# Changes to an antibody Fv directed at a Lar family restriction alleviation protein

Target, a restriction alleviation protein of the Lar family: MKPMMNDDGLLECPFCGGISAYKDYCHHRSMHNVACGDCGCGTDEWLYEEGAVKSWNTRNGHLYTADDYKQDAVERANGL

Starting antibody Fv, numbered sequentially along each chain: VH: EVQLVQSGAEVKKPGESLKISCQAFGYTFTDYFIEWIRQMPGQGLEWIGLIDPEYSYANYNENFKGQATLSADKSSSTAYLQWSSLKASDTAMYFCARRTYHYDDDEDNKYWGQGTMVTVSS VL: DVVMTQTPLSLPVTPGEPASISCTSGQSSHKSILSFFLHWYLQKPGQSPKLLIYKASNRASGVPDRFSGSGSGTDFTLKISRVEAEDVGVYFCSQDQKLPFTFGQGTKLEIK

The two are predicted to dock like this:
């Protein structure tokens, strides 16, 4: 049930399921967002990158973090 | 020591314009945002906007677009708030404040100017 | 705009007694992470606002431990375990999650 998280710590896209999400920065506005590299959907602009990341990584009111995925890495290493 | 020093109190008539200064001391001016907040008598706080003095890009509260203009002068380490066509309802204390570029540095957001009282009356 | 609603707006307190102030956000698409962007300020008479609590529960440097913040989702509370005369002023909650940043209406704490 847990969404996939890519190597940049960003969840799969909630609209297309792609894993190409990336952190973006608009120099002219000094604002951050996260966007999907496949379909182009993204978060609102945030003054702080961490806000954009938290916004992207929240699904149904639950904030996913790297800690949620540490056990998955352990299980893969042990062949579970 | 970090300090923001604002220009003095002003008395204006309706329809006049305003330019308030906020001069920064004790830190590298282009390493932080400058925010502007106003407080009407009797009073809530209203966020006006912020400026990135490195790039001179400003973000505005939509309620004040067309009235407020933010600018910054790197050479004098000074931010400015301009307000066009003042109304009596623009009577307020106007504050500048330093805002960190970095999410984890919230305690660097504690530095406010002393305020500039602006009174608009006929 | 995210509307921040404080209660009470006026808070007369006998010195030495506790005080509690509530801050509730209006509708927000990001309510589950609002605590990361919820802060409290104290404006003493004749002064600029000063940061008191940041990220819902962290005391700013120099703030006495009689002040504490808590809450999650849309509902947040500032508590003063034992009010002192120097605590007089107006308390504001604020959010810096979404532009425009917004403040609660303020709670005026007074000694009675």

All structures and binding effects described here were predicted by computation, not measured.

## Light-chain S32L and K98R

Light-chain Ser32 rested against target Gly61, while light-chain Lys98 had no steady contact. Set against the starting design, the S32L and K98R variant was a weaker predicted binder and was dropped.

Leu32 reached target Gly61 and His62, and Arg98 formed a salt bridge with target Asp44. These added contacts did not explain the loss.

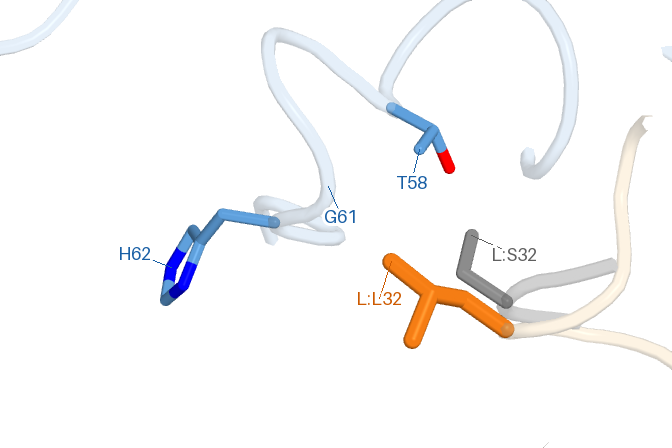
Light-chain S32L near target Thr58, Gly61 and His62, with the old side chain gray, the new one orange and target residues blue. Throughout, dashed lines are the polar contacts of just the one model drawn; some don't hold up in repeat predictions, and the text doesn't count them.

## Heavy-chain L50Y and light-chain F37N

Heavy-chain Leu50 lay against target Leu47, and light-chain Phe37 against target Trp46 and Gly51. When L50Y and F37N were modeled, the complex was greatly destabilized, and the starting design remained the incumbent.

No reliable binding arrangement emerged. Tyrosine may have crowded Leu47, or the small, polar asparagine may have left a hydrophobic patch uncovered.

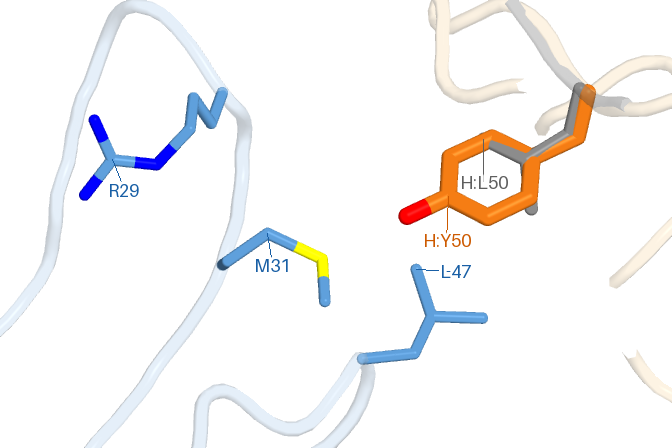
Heavy-chain L50Y, overlaid on the earlier design's pose, with target Arg29, Met31 and Leu47.

## Heavy-chain L50G and light-chain Q97R

Here L50G altered the heavy-chain leucine beside target Leu47, and Q97R replaced light-chain Gln97, which touched target Trp46. Their predicted effect was to weaken binding severely, so neither was kept.

The variant could not be placed on the target with confidence. Glycine removed a hydrophobic side chain and arginine brought charge to a largely nonpolar surface, so either could have been responsible.

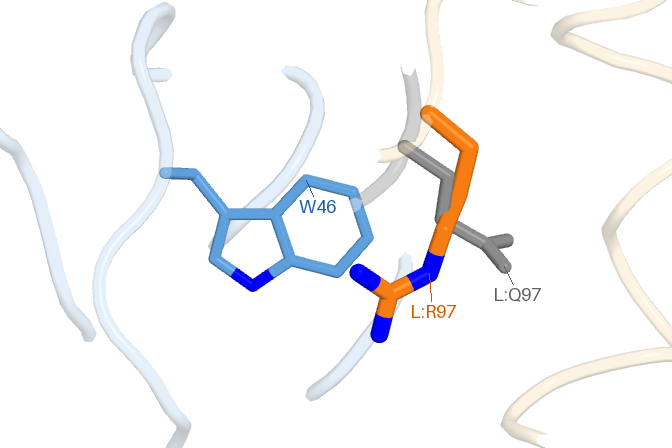
Light-chain Q97R beside target Trp46.

## Heavy-chain Y55E and Y103S, light-chain K98R

Heavy-chain Tyr103 lay across target Tyr48, Glu50 and Lys54, whereas heavy-chain Tyr55 and light-chain Lys98 had no steady partners. The variant was predicted to bind about as well as the incumbent, which stayed in place.

Glu55 touched target His27, and Arg98 paired with target Asp44. Ser103 hydrogen-bonded to target Glu50, which also gained a salt bridge with light-chain Lys55 and was no longer close to the like-charged heavy-chain Asp104. However, heavy-chain Asn59 lost its hydrogen bond to the backbone of target Arg29, perhaps offsetting these gains.

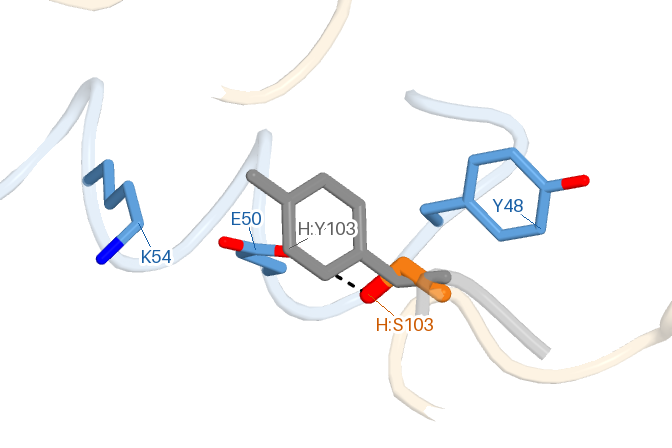
Heavy-chain Y103S with target Tyr48, Glu50 and Lys54.

## Heavy-chain Y57R and light-chain F37N

Heavy-chain Tyr57 leaned on target His28, and light-chain Phe37 covered target Trp46 and Gly51. Modeling Y57R with F37N sharply destabilized the complex, and both were discarded.

No dependable pose was found. F37N had now appeared in two such variants, which cast suspicion on losing that ring, although it was never tested alone. Arg57 might also have been repelled by target Arg29.

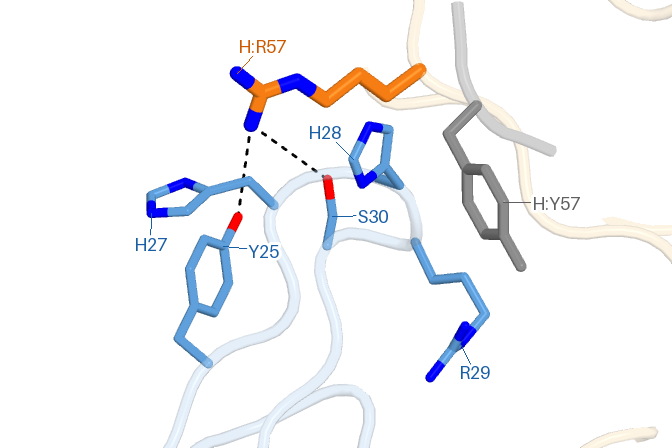
Heavy-chain Y57R with target Tyr25, His27, His28, Arg29 and Ser30.

## Heavy-chain Y55E, Y57S and Y103S

These changes replaced heavy-chain Tyr55, which had no steady contact, Tyr57, beside target His28, and Tyr103, against target Tyr48, Glu50 and Lys54. Together they strengthened predicted binding, and the variant became the incumbent.

Glu55 hydrogen-bonded to target His27, Ser57 to target Ser30, and Ser103 to target Glu50. Light-chain Lys55 again paired with Glu50, and this time the heavy-chain Asn59 bond survived. These polar parts of the target seemed to suit smaller hydrogen-bonding side chains better than bulky rings, though no change was isolated.

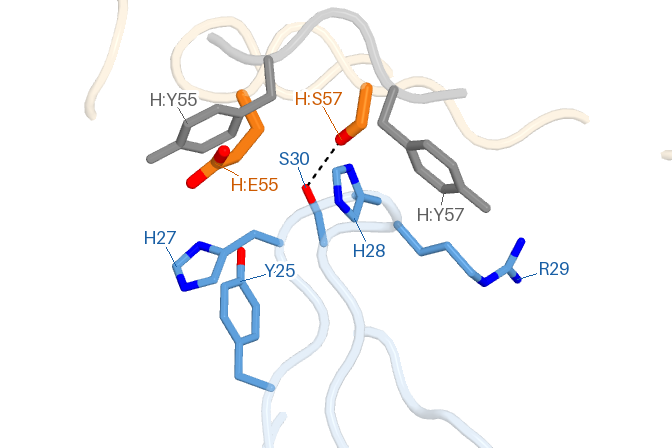
Heavy-chain Y57S and Y55E with target Tyr25, His27, His28, Arg29 and Ser30.

## Heavy-chain N59S and N109R

Heavy-chain Asn59 hydrogen-bonded to the backbone of target Arg29, while heavy-chain Asn109 only grazed target Tyr48. Compared with the incumbent, the variant was a far weaker predicted binder and was set aside.

Neither new residue held a steady contact. Heavy-chain Asp108 gained a hydrogen bond to target Tyr48, but heavy-chain Glu55 lost its bond to target His27. Serine was probably too short to replace the asparagine, though Arg109 may have contributed.

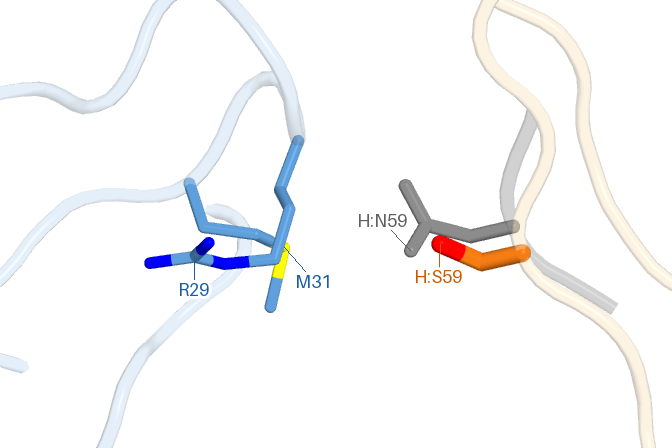
Heavy-chain N59S with target Arg29 and Met31.

## Heavy-chain T100P and light-chain Q97M

Heavy-chain Thr100 touched target Tyr48 and hydrogen-bonded to it through its own backbone, and light-chain Gln97 lay against target Trp46. When T100P and Q97M were modeled, the complex was stabilized, and both were carried forward.

Pro100 kept the backbone bond and may have stiffened its loop in a useful shape. Met97 offered Trp46 a more hydrophobic partner, another plausible benefit. Contacts also shifted: light-chain Lys98 settled against Trp46 as light-chain Phe37 left it.

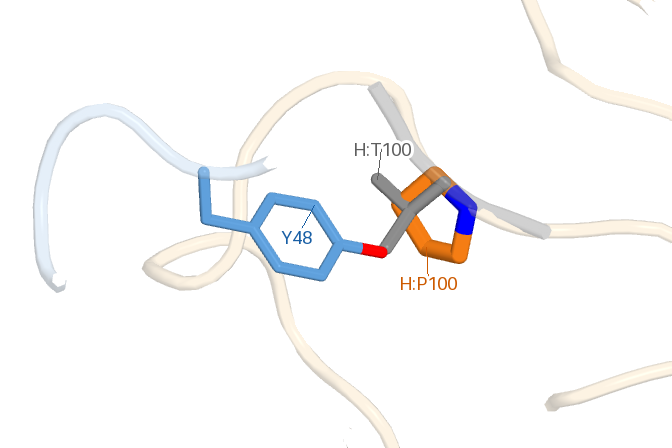
Heavy-chain T100P beside target Tyr48.

## Heavy-chain S57T, S103K and D104Y

Heavy-chain Ser57 and Ser103 hydrogen-bonded to target Ser30 and Glu50 respectively, while heavy-chain Asp104 only brushed Glu50. The three changes left predicted binding essentially as it was and were not adopted.

Thr57 kept the Ser30 bond and added contact with target His28. Lys103 touched target Tyr48 and Glu50 without forming a salt bridge, light-chain Lys55 lost its bridge to Glu50, and Tyr104 found no steady partner. Placing a positive charge near an acid evidently did not guarantee a pairing.

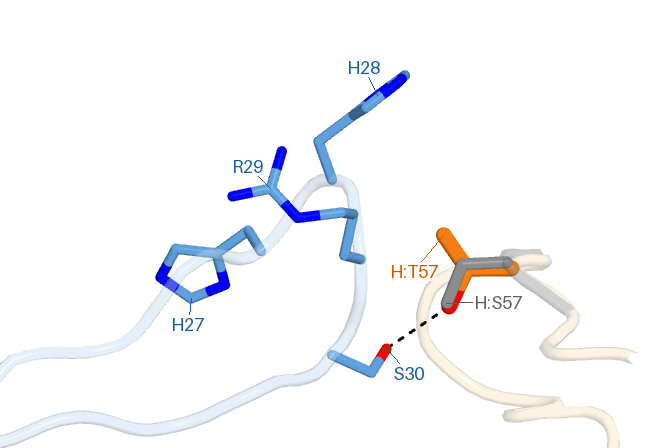
Heavy-chain S57T with target His27, His28, Arg29 and Ser30.

## Heavy-chain D52A and light-chain F36Y

Heavy-chain Asp52 hydrogen-bonded to target Ser30, and light-chain Phe36 sat against target Lys54 and Leu63. The variant was a roughly equivalent predicted binder, so the incumbent stood.

Tyr36 made the same contacts as phenylalanine. Ala52 scarcely reached Ser30, but heavy-chain Glu55 gained hydrogen bonds to target Ser30 and Tyr25, suggesting that a neighboring acid could cover for the missing aspartate.

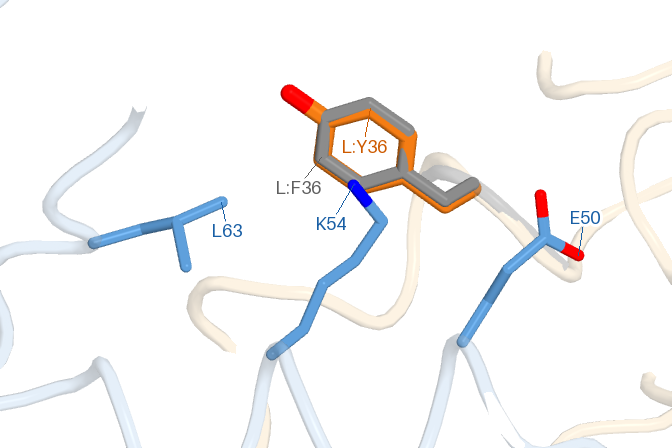
Light-chain F36Y with target Glu50, Lys54 and Leu63.

## Light-chain K55R and K98R

Light-chain Lys55 formed a salt bridge with target Glu50, and light-chain Lys98 rested on target Trp46. With both modeled as arginine, the complex was stabilized, and this variant became the incumbent.

Arg55 made no steady contact, and heavy-chain Asp104 again lay near Glu50, although heavy-chain Ser103 added a backbone hydrogen bond to that acid. Arg98 bridged to target Asp44, hydrogen-bonded to the backbone of target Glu45 and stayed against Trp46. Its broad, flat guanidinium group was the likelier source of the gain. Yet earlier K98R variants had formed the salt bridge without improving, so any benefit seemed to depend on the accompanying residues.

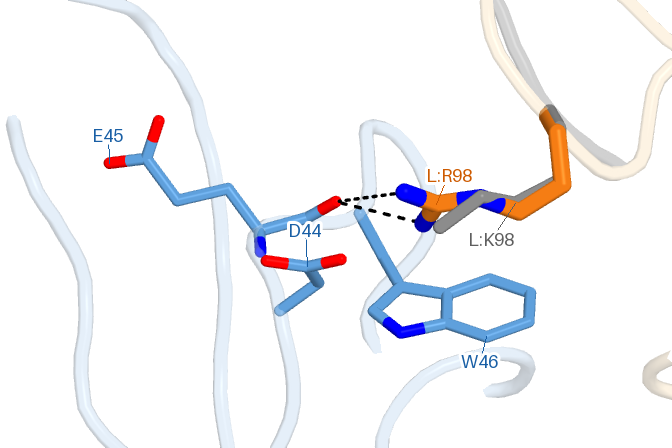
Light-chain K98R with target Asp44, Glu45 and Trp46.

## Heavy-chain S103H and light-chain H30Y

Heavy-chain Ser103 touched target Tyr48 and bonded to target Glu50 through both side chain and backbone, while light-chain His30 contacted target Trp46. S103H and H30Y left predicted binding about the same, and neither was retained.

His103 still hydrogen-bonded to Glu50 but lost the backbone bond. Tyr30 stayed on Trp46, touched target Ser55 and hydrogen-bonded to target Asp44. Small gains and losses may have canceled.

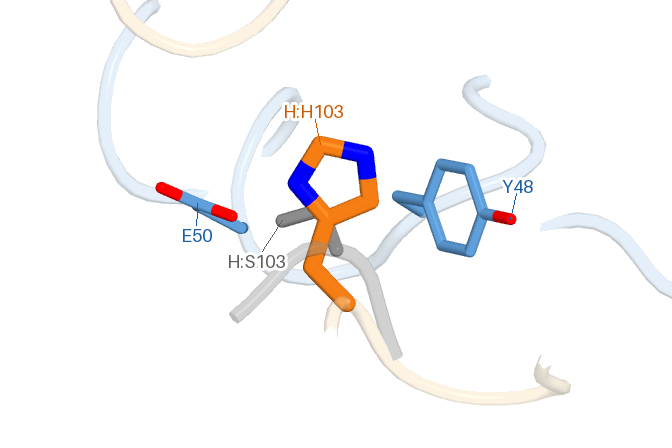
Heavy-chain S103H with target Tyr48 and Glu50.

## Heavy-chain E55K and S103Y

Heavy-chain Glu55 hydrogen-bonded to target His27, and heavy-chain Ser103 to target Glu50. Against the incumbent, the E55K and S103Y variant was a weaker predicted binder and was dropped.

Lys55 still touched His27 but bonded to target Tyr25 instead. Tyr103 lay against target Tyr48 and Glu50 without hydrogen-bonding. Light-chain Arg55 gained a salt bridge to Glu50, which apparently could not make up for the lost bonds or the charge reversal.

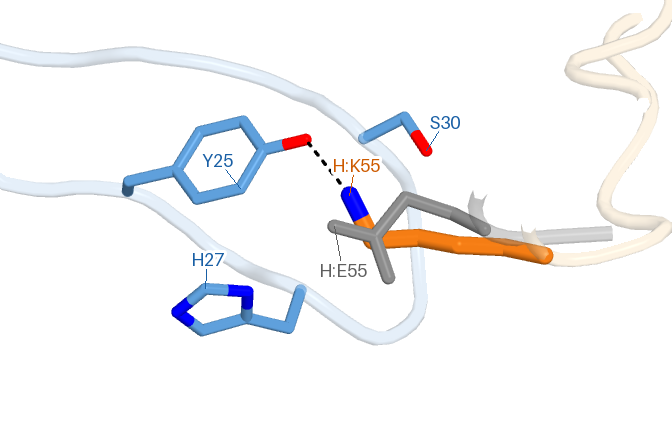
Heavy-chain E55K with target Tyr25, His27 and Ser30.

## Heavy-chain L50M and P100F, light-chain I33L

Heavy-chain Leu50 touched target Leu47, heavy-chain Pro100 made a backbone bond to target Tyr48, and light-chain Ile33 nestled among target Trp46, Lys54 and Leu63. When the three changes were modeled, the complex was heavily destabilized, and none was kept.

No trustworthy pose remained to inspect. Phenylalanine in place of proline was the most drastic change and may have distorted the loop, but the subtler swaps could also have spoiled a close fit.

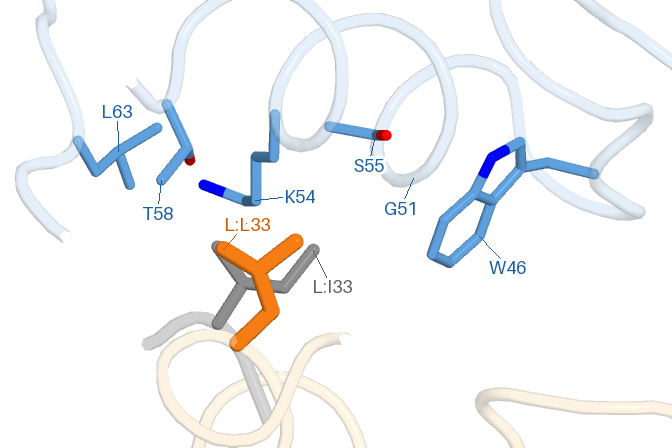
Light-chain I33L with target Trp46, Gly51, Lys54, Ser55, Thr58 and Leu63.

## Heavy-chain N59G, light-chain S32G and M97Q

Heavy-chain Asn59 bonded to the backbone of target Arg29, light-chain Ser32 skimmed target Thr58 and Gly61, and light-chain Met97 lay on target Trp46. These changes greatly weakened predicted binding, leaving the incumbent in place.

Neither glycine made a steady contact. Gln97 still touched Trp46, but light-chain Arg98 lost its bond to the backbone of target Glu45. Both variants that replaced Asn59 had suffered large losses, which suggested that its hydrogen bond mattered, although each carried other changes.

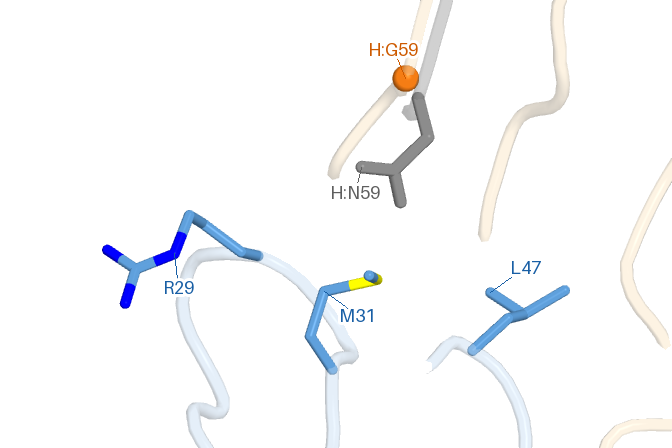
Heavy-chain N59G with target Arg29, Met31 and Leu47.

## Heavy-chain L50D, S57G and S103T

Heavy-chain Leu50 contacted target Leu47, Ser57 touched target Arg29 and bonded to target Ser30, and Ser103 bonded to target Glu50. The variant was predicted to bind more weakly than the incumbent and was not adopted.

Asp50 set a charge against the nonpolar Leu47. Gly57 lost the Ser30 bond and only grazed target His28, while Thr103 kept the backbone bond to Glu50 but not the side-chain one. Each could have cost something.

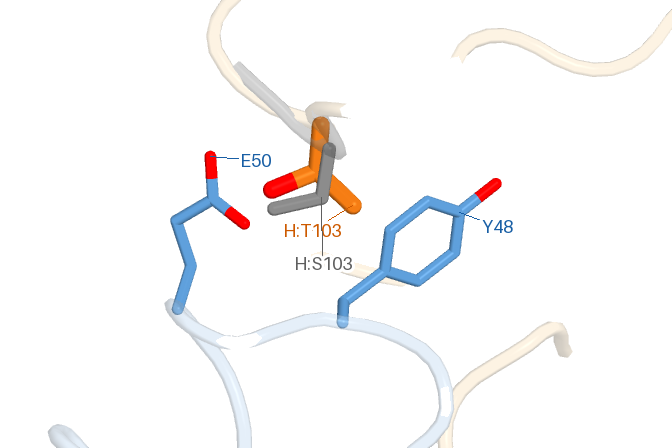
Heavy-chain S103T with target Tyr48 and Glu50.

## The best design overall

The best design carried heavy-chain Y55E, Y57S, T100P and Y103S with light-chain K55R, Q97M and K98R. It was predicted to bind far better than the starting design, with a confidently modeled interface.

Its sequence: VH: EVQLVQSGAEVKKPGESLKISCQAFGYTFTDYFIEWIRQMPGQGLEWIGLIDPEESSANYNENFKGQATLSADKSSSTAYLQWSSLKASDTAMYFCARRPYHSDDDEDNKYWGQGTMVTVSS VL: DVVMTQTPLSLPVTPGEPASISCTSGQSSHKSILSFFLHWYLQKPGQSPKLLIYRASNRASGVPDRFSGSGSGTDFTLKISRVEAEDVGVYFCSQDMRLPFTFGQGTKLEIK

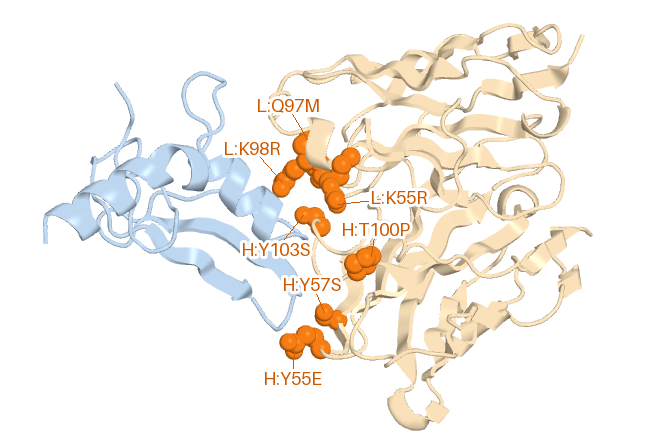
The whole final complex, with the target pale blue, the binder pale orange and side chains that differ from the start shown as orange spheres.

## What this target wants from a binder

The predictions favored hydrophobic and aromatic cover for target Trp46, Leu47 and Tyr48, supplied by heavy-chain Phe33 and Leu50 and light-chain His30, Ile33, Met97, Phe101 and Phe37. Heavy-chain Arg99 and the backbone of Pro100 hydrogen-bonded to Tyr48. Against target Lys54 and Leu63, either phenylalanine or tyrosine appeared acceptable at light-chain 36.

Around this center, they favored well-placed polar groups. The target loop from His27 to Ser30 was best met by heavy-chain Glu55, serine or threonine at 57, and Asn59. Target Glu50 suited a hydrogen-bond donor such as serine at heavy-chain 103, and target Asp44 and Glu45 suited arginine at light-chain 98.

The predictions argued against replacing heavy-chain Leu50 or Asn59, putting a bulky ring at heavy-chain 100, or making light-chain 37 small and polar. Since changes always came in groups, these remained inferences about individual positions. An extra salt bridge was not enough to ensure better predicted binding.